The target is a DUF7770 domain-containing protein from Dichomitus squalens.

Target sequence: MPVLFVRILVNMILGGRASGETSTQSVPMAHFRILLVLDDSSNSPLSIGLNSVGLVTTTGLTRMHVISRNWTHSAGTTRVLAEQDVHFIPGHALPTVDTVLNLLVGNKRHHYMLHASGSGCRYWTKVVLQDLIRAGYMAPGSDSIVATIKDEIAKANPQILMLADAEGTFF

Starting antibody Fv, with the heavy chain (HC) and light chain (LC) each numbered sequentially: VH: EVQLVQSGAEVKKPGASVKVSCKASGYTFTSDFIYWVRQAPGQGLEWIGEIYPSTGNTNFNEKFKSRATLTVDTSTSTAYLELSSLRSEDTAVYYCARAAPLSYWGQGTLVTVSS VL: DIQMTQSPSSLSASVGDRVTITCKASQNIHKFVAWFQQKPGKAPKGLIRSANTLESGVPSRFSGSGSGTDFTLTISSLQPEDFATYYCQQTLRYPTTFGQGTKVEIK

Folding the sequences together gives this model.
């Protein structure tokens, strides 16, 4: 099934402690994820969600969740901080879901540990976009949108703990 | 200025092979797919396949997959189409083109297959 | 494979006429359609991408419309240089495929 475009979806989540805190209270944070949009019509929406989900907080180990969804925008129960579409280059046929997943798995994008700071979902998102650029599906520089989104969220939402940019590890 | 310059016309006998070159200039050769399309005399356009120069990845029309080979030489910014086991119905003008933007096509190479 | 069927196969028109060419896809292709113009002895030239986006340098008398399976190329006021053959192409799936062409001739 062809992927029409990619949608970057950023939600507010409650996670982690602020640095130096002994409290168990969670702080609001931004979590980046990817939708492979298969149908964006109002009567038959369909997407595949790609999400790097933390499994083990002490090591930063994550799991890549791949979930079929009957929606192309976030559910109303989670706060959406940003949505941005990233389009494929016109002039050749679109990649399929299988093509994208085989590319990501082949490049070990499902084997990822967050940085020790707990940061790394923005880097994971950027690397996924870079794989699509290298494969010729997206224009060079399309991955710069991740930094743009981060800056816009930070300006609009001073209450959100925006961890420093950090690179996790693909193993 | 973006240009795609193809090799000259060829006359071949049935069963032979032909190799058409397409030299690109005026842009970063490795940054875009190269299409190959043919047009038989008085006929429409038929997509043969494409290649991504930086990786060598190809996609083919299944009709040609067993007889067509697409290659690139990135040091000379040149793409090649090789078509083997030629038949008279392979007589056509063969074009290379960039996938994006759609406006940059080679001048075409006439391949005539006759006994 | 996705078939692209153009209508009409040919037409005769006068300078100044409004010309409409249609293209029908055998399945939903959203807006993944391009249109090309070809003059005899010359390579095709891209006119429209993504169903309705004009390529750079293409005169504004050309327009495209449609979504799903039915697509239209319109020339609002035909000029002498517009007598040519026109092709649509779907870019949703491999193999990417062209319509059979519509020849626009002088009346």
């Amino acid at each position: 099934m062809p992927v029409l475009f990619v949608r970057i979806l950023v939600n507010m989540i409650l996670g982690g402690r602020a640095s130096g805190e002994t409290s168990t209270q969670s702080v609001p944070m931004a979590h980046f994820r990817i939708l492979l949009v298969l149908d964006d019509s109002s009567n038959s929406p369909l997407s595949i969600g790609l999400n790097s989900v933390g499994l083990v907080t002490t090591t930063g180990l994550t799991r890549m969740h791949v979930i079929s969804r009957n929606w192309t925008h976030s559910a109303g129960t989670t706060r959406v901080l940003a949505e941005q579409d990233v389009h494929f280059i016109p002039g050749h046929a679109l990649p399929t879901v299988d093509t994208v997943l085989n590319l990501l798995v082949g490049n070990k994008r499902h084997h990822y540990m967050l940085h020790a700071s707990g940061s790394g979902c923005r880097y994971w998102t950027k690397v996924v976009l870079q794989d699509l650029i290298r494969a010729g599906y997206m224009a060079p520089g399309s991955d710069s949108i991740v930094a743009t989104i981060k800056d816009e969220i930070a300006k609009a939402n001073p209450q959100i703990l925006m961890l420093a940019d950090a690179e996790g590890t693909f193993f | 200025e973006v240009q795609l310059v193809q090799s000259g016309a060829e006359v071949k006998k049935p069963g032979a092979s032909v190799k058409v070159s397409c030299k690109a200039s005026g842009y970063t050769f490795t940054s875009d797919f190269i299409y190959w399309v043919r047009q038989a005399p008085g006929q429409g356009l038929e997509w043969i396949g494409e290649i991504y120069p930086s990786t060598g990845n190809t996609n083919f029309n299944e009709k040609f997959k067993s007889r067509a080979t697409l290659t690139v030489d990135t040091s000379t910014s040149t793409a090649y189409l090789e078509l083997s086991s030629l038949r008279s119905e392979d007589t056509a003008v063969y074009y290379c083109a960039r996938a994006a933007p759609l406006s940059y096509w080679g001048q075409g190479t006439l391949v005539t297959v006759s006994s | 494979d996705i078939q692209m069927t153009q209508s009409p196969s040919s037409l005769s028109a006068s300078v100044g006429d409004r010309v409409t060419i249609t293209c029908k896809a055998s399945q939903n292709i959203h807006k993944f359609v391009a249109w090309f113009q070809q003059k005899p002895g010359k390579a095709p030239k891209g006119l429209i991408r993504s169903a309705n986006t004009l390529e750079s340098g293409v005169p504004s008398r050309f327009s495209g419309s449609g979504s799903g399976t039915d697509f239209t190329l319109t020339i609002s006021s035909l000029q002498p240089e517009d007598f040519a053959t026109y092709y649509c192409q779907q870019t949703l799936r491999y193999p990417t495929t062209f319509g059979q062409g519509t020849k626009v001739e002088i009346k």

All structures and binding effects here are computed, not measured.

## Variant 1: LC 94

Summary for Y to F at LC position 94, in CDR-L3: a predicted setback. The tyrosine rests against target A93, while the phenylalanine variant cannot be placed reliably on the target. Only the hydroxyl is removed, so it may matter, though that one contact does not explain why.

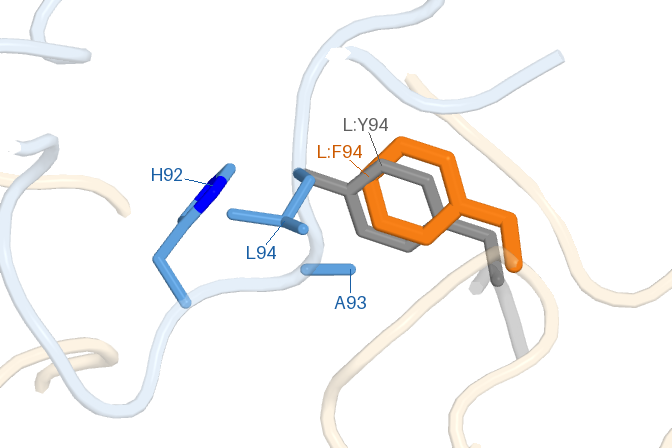
LC Y to F at position 94 near target H92, A93 and L94, with the old side chain gray, the new one orange and target residues blue. Here and below, any dashes link polar atoms that lie close in one sampled model; the text goes by what most predictions agree on, which may be fewer bonds.

## Variant 2: HC 33 and 52

With F to I at HC position 33 and Y to Q at HC position 52, predicted binding suffers. In the parent sequence, F33 of CDR-H1 lies against target H92 and G136, and Y52 of CDR-H2 covers target R134 through G136. The variant has no dependable binding geometry. Losing two broad rings plausibly costs surface contact, but their shares cannot be separated.

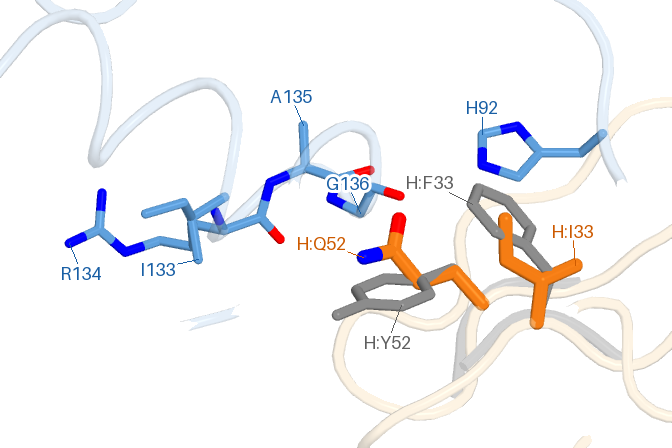
HC F to I at 33 and Y to Q at 52, overlaid on the parent pose near target H92 and I133 through G136.

## Variant 3: HC 55

For the complex, T to L at HC position 55 is predicted to enhance affinity. The threonine, in CDR-H2, grazes target R134, and the leucine instead brushes A135 in the same helix. LC H30 also picks up target D39. A longer nonpolar side chain may suit the alanine methyl, although such light contact is a thin explanation. HC L55 joins the parent sequence.

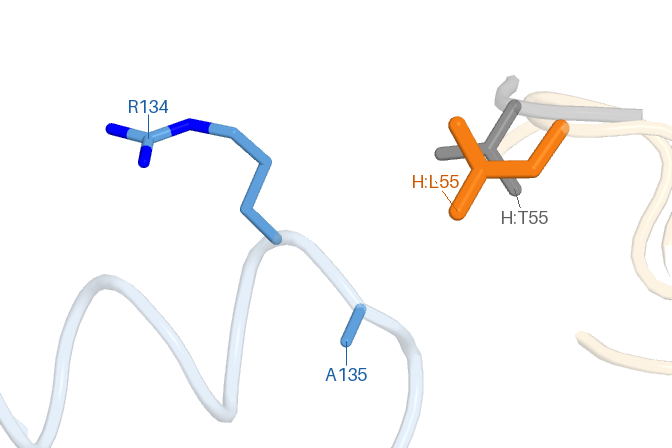
HC T to L at position 55, beside target R134 and A135.

## Variant 4: LC 91

Here's the takeaway for T to Y at LC position 91: predicted binding improves greatly. From CDR-L3, threonine reaches only target G91, whereas tyrosine spans P90, G91 and H92. Glycine leaves the backbone exposed, which probably lets a flat ring lie close along this loop.

Hydrogen bonds shift elsewhere too. HC E50 gains one to target H92, and HC Y35 and Y52 bond to the backbone of target A93 and R134, respectively. LC L92 and Y94 lose their bonds to the target backbone, and LC H30 leaves target D39. LC Y91 is carried forward.

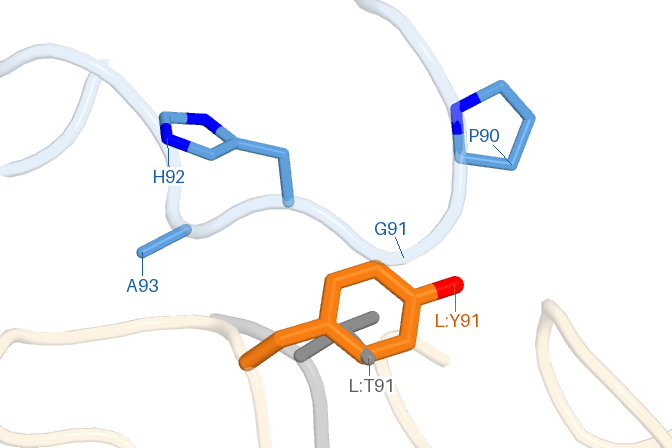
LC T to Y at position 91, with target P90 through A93.

## Variant 5: LC 89

Summary for Q to E at LC position 89: a large predicted setback. This CDR-L3 glutamine only skims target G91, yet with glutamate the complex is no longer modelled with confidence. The two are nearly the same shape, so the likely cost is a poorly compensated charge at the base of the binding site. The parent sequence keeps Q89.

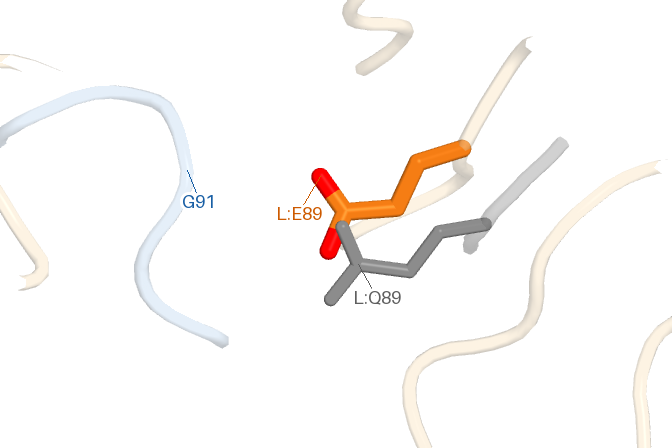
LC Q to E at position 89, near target G91.

## Variant 6: HC 33 and 35

On the matter of F to W at HC position 33 with Y to N at HC position 35, computed binding suffers. W33 keeps the phenylalanine's contacts with target H92, G136 and Y137, and adds hydrogen bonds to H92 and the G136 backbone. N35, also in CDR-H1, makes no lasting contact, where tyrosine met target H92 and bonded to the A93 backbone. HC Y52 also loses a bond to the target G136 backbone. The shortened residue 35 looks the likelier culprit, though the pair is tested together.

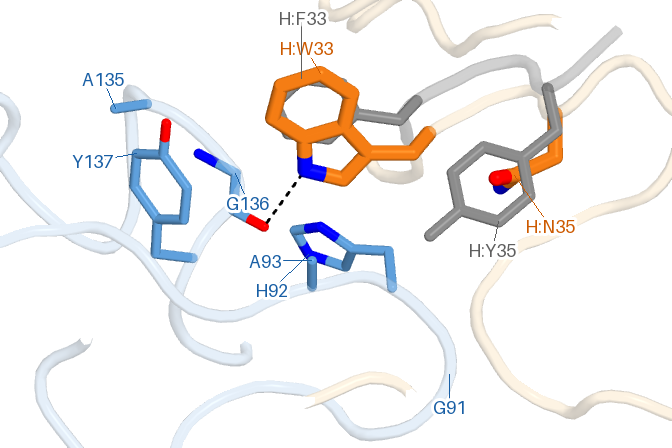
HC F to W at 33 and Y to N at 35, with target G91 through A93 and A135 through Y137.

## Variant 7: HC 33 and 50, LC 91

Combining F to V at HC position 33, E to H at HC position 50 and Y to H at LC position 91 is predicted to reduce affinity sharply. All three original residues contact target H92, with E50 of CDR-H2 supplying a hydrogen bond, and the variant's placement is uncertain. Shrinking two rings and removing the carboxylate probably dismantles the histidine's surroundings, though no single mutation can be blamed.

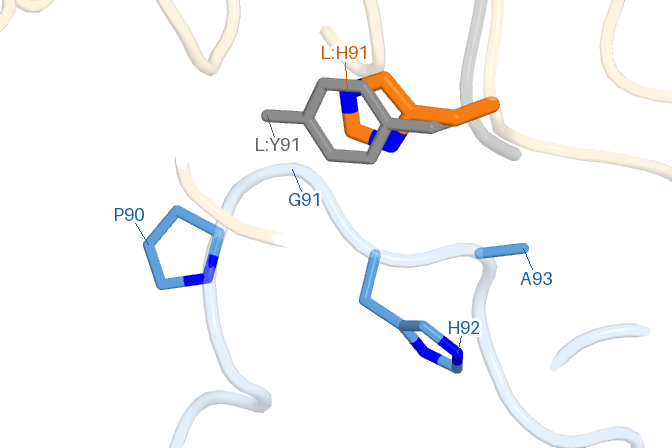
LC Y to H at position 91, overlaid on the parent pose with target P90 through A93.

## Variant 8: HC 33 and 100, LC 94

Here's the takeaway for F to Y at HC position 33, A to L at HC position 100 and Y to W at LC position 94: predicted binding deteriorates badly. In the parent sequence these residues meet the same target loop at H92, I89 (from CDR-H3) and A93, respectively. Each replacement is larger, so crowding is possible, but without a trustworthy model of the complex the cause stays open.

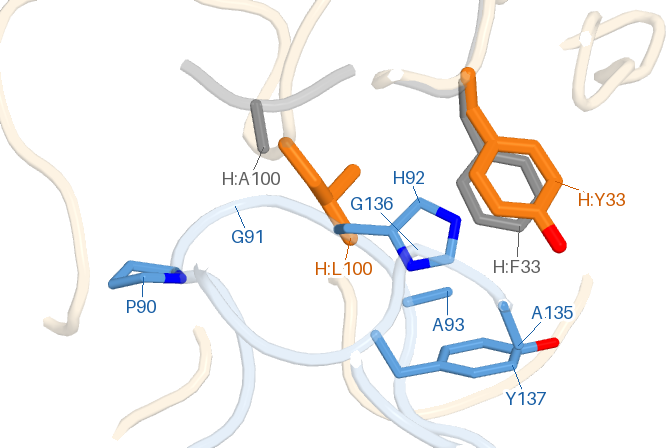
HC F to Y at 33 and A to L at 100, overlaid on the parent pose with target P90 through A93 and A135 through Y137.

## Variant 9: HC 35, LC 32 and 93

Summary for Y to W at HC position 35, F to H at LC position 32 and R to N at LC position 93: a major predicted setback. HC Y35 engages target H92 and A93, LC F32 in CDR-L1 sits against target L4 and L94, and LC R93 touches target P2. No convincing complex emerges for the variant. Tryptophan may fit poorly, or histidine may be too polar for the two leucines.

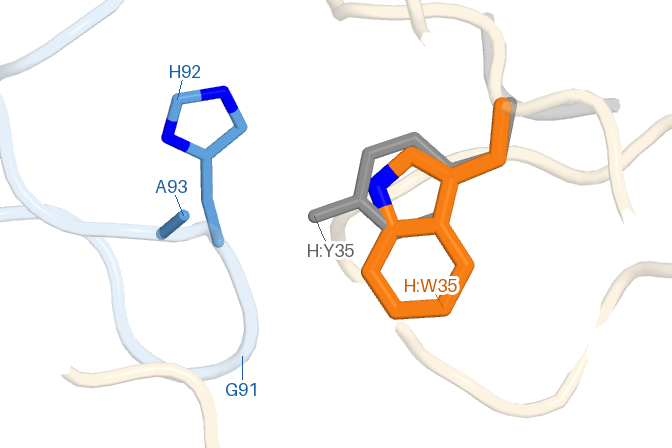
HC Y to W at position 35, with target G91, H92 and A93.

## Variant 10: HC 35

With Y to G at HC position 35 alone, predicted binding suffers severely. Glycine offers neither the ring that meets target H92 nor the hydroxyl that bonds to the A93 backbone, and the model settles on no clear arrangement. Together with the asparagine and tryptophan variants, this suggests that tyrosine's particular size and reach suit the site.

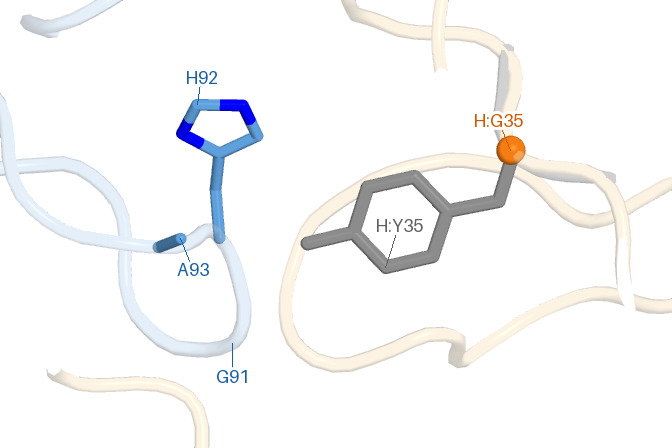
HC Y to G at position 35, overlaid on the parent pose with target G91, H92 and A93.

## Variant 11: HC 52 and 100, LC 92

The combination of Y to K at HC position 52, A to Q at HC position 100 and L to K at LC position 92 is predicted to be roughly affinity-neutral. HC K52 retains the bond to the target R134 backbone and contact with A135 and G136, but loses the G136 bond. HC Q100 still meets target I89, and LC K92 adds target L94 to P2.

Nearby, HC L55 touches target R134, while HC N57 and N59 bond to the target A135 backbone and Y137, respectively. Long side chains can pack through their methylenes, and gains may offset losses. The parent sequence is unchanged.

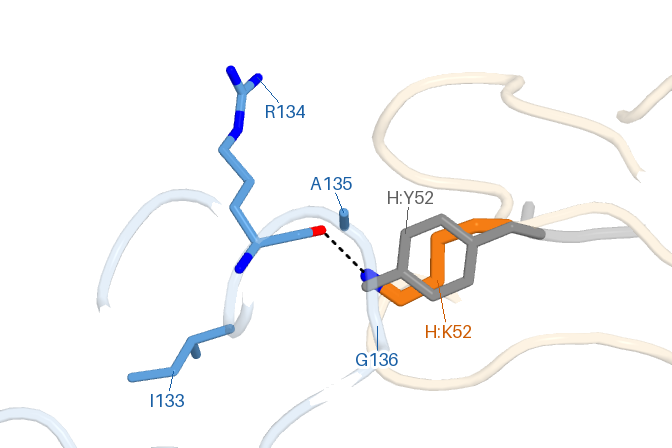
HC Y to K at position 52, with target I133 through G136.

## Variant 12: HC 33, LC 32 and 92

Here's the takeaway for F to W at HC position 33, F to R at LC position 32 and L to F at LC position 92: predicted binding improves. HC W33 keeps the old ring's contacts and adds a hydrogen bond to the target G136 backbone. LC R32 gives up target L4 but stays against L94 and bonds to the I89 and H92 backbone, as suits a long hydrogen-bond donor. LC F92 extends from target P2 to L4 and L94, perhaps taking over the hydrophobic role of LC F32.

HC N57, HC N59 and LC Y91 gain hydrogen bonds to the target, while HC Y35 and Y52 lose theirs. All three mutations are kept, and the credit belongs to the set.

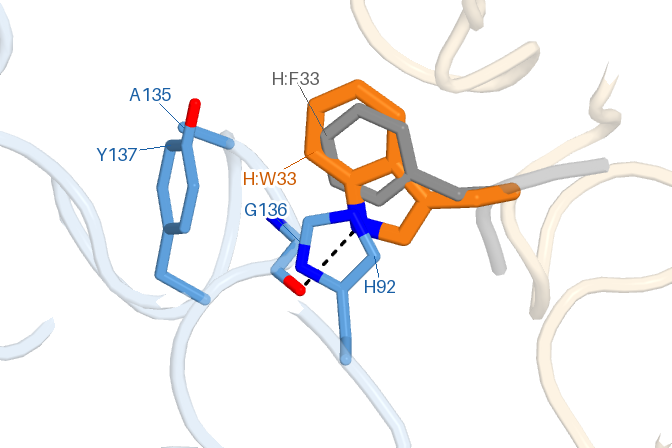
HC F to W at position 33, with target H92, A135, G136 and Y137.

## Variant 13: HC 54 and 55, LC 93

Summary for S to G at HC position 54, L to T at HC position 55 and R to S at LC position 93: a steep predicted setback. HC residue 54 has no persistent target contact either way. HC T55 trades the leucine's packing against target A135 for a glancing touch on R134, and LC S93 only brushes target P2 and A93.

HC N57 loses its bond to the target A135 backbone and LC Y91 leaves target A93, although LC F92 and Y94 gain hydrogen bonds. Undoing the leucine, with a flexible glycine next door, may loosen CDR-H2.

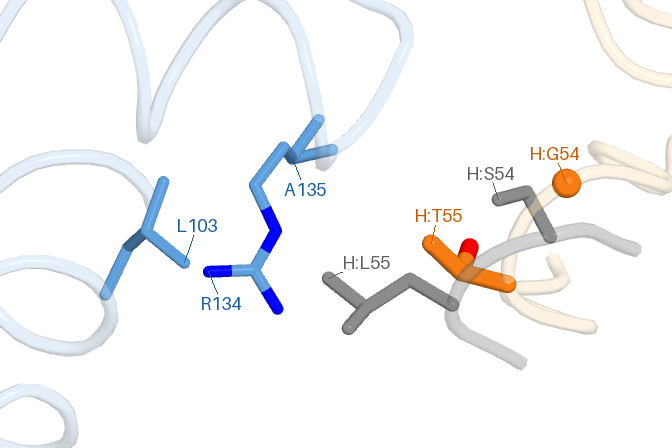
HC S to G at 54 and L to T at 55, with target L103, R134 and A135.

## Variant 14: HC 32, LC 93

On the matter of D to S at HC position 32 with R to S at LC position 93, predicted binding improves. Neither residue at HC 32, in CDR-H1, holds a contact with the target, and LC S93 meets target P2 as arginine does, so the contacts do not explain the gain. Both serines enter the parent sequence. Since LC S93 is tolerated here, the CDR-H2 mutations become the likelier cause of the previous setback.

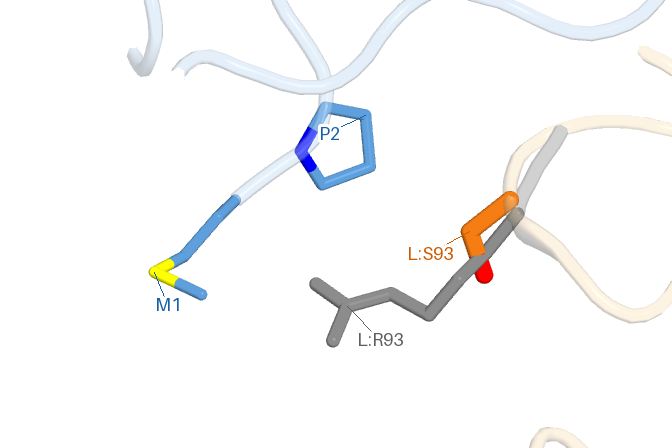
LC R to S at position 93, beside target M1 and P2.

## Variant 15: HC 33

For the complex, W to I at HC position 33 is predicted to reduce affinity. Isoleucine still touches target H92 and G136, but loses Y137 and the hydrogen bonds to H92 and the G136 backbone. HC E50, N57 and N59 also lose contacts, while the LC gains some at target P90 and L94. The indole's breadth and polar nitrogen appear to bridge the two target loops better than a branched aliphatic group can.

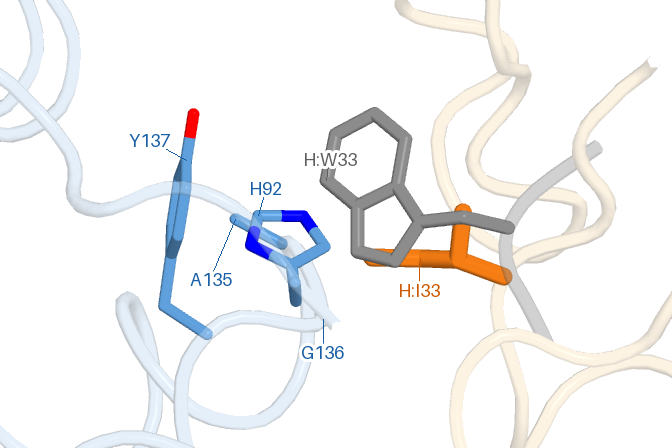
HC W to I at position 33, with target H92, A135, G136 and Y137.

## What the target wants

Variant 14 is the best design overall, with a confidently modelled interface and much better predicted binding than the starting Fv. It carries HC S32, W33 and L55, and LC R32, Y91, F92 and S93.

Its sequence: VH: EVQLVQSGAEVKKPGASVKVSCKASGYTFTSSWIYWVRQAPGQGLEWIGEIYPSLGNTNFNEKFKSRATLTVDTSTSTAYLELSSLRSEDTAVYYCARAAPLSYWGQGTLVTVSS VL: DIQMTQSPSSLSASVGDRVTITCKASQNIHKRVAWFQQKPGKAPKGLIRSANTLESGVPSRFSGSGSGTDFTLTISSLQPEDFATYYCQQYFSYPTTFGQGTKVEIK

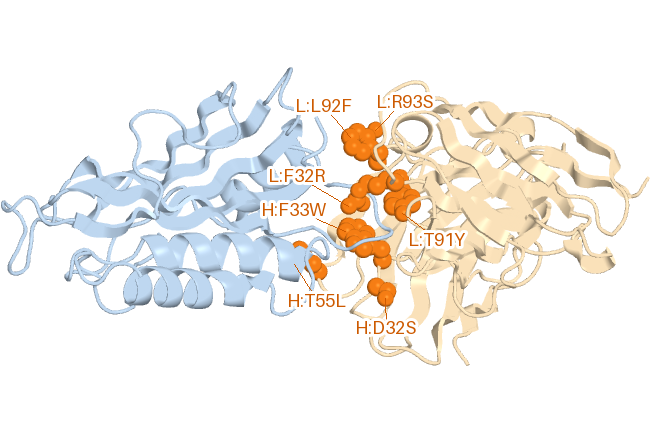
The final complex, with the target pale blue, the binder pale orange and side chains that differ from the start as orange spheres.

The predictions favor enclosing target H92 with aromatics and hydrogen-bond partners: HC W33, Y35 and E50, and LC Y91, the largest gain from a single mutation. At target A135 through Y137, they favor nonpolar contact from HC L55 alongside hydrogen bonds from HC W33, N57 and N59. Near target P2, L4 and L94, they favor a hydrophobic ring at LC 92 with arginine at LC 32 reaching the loop backbone, though these are only tested as part of a set. HC 52 and 100 and LC 93 accept some substitutions in combination.

The predictions argue against small aliphatic residues at HC 33, replacing the tyrosines at HC 35 or LC 94, and placing a negative charge at LC 89.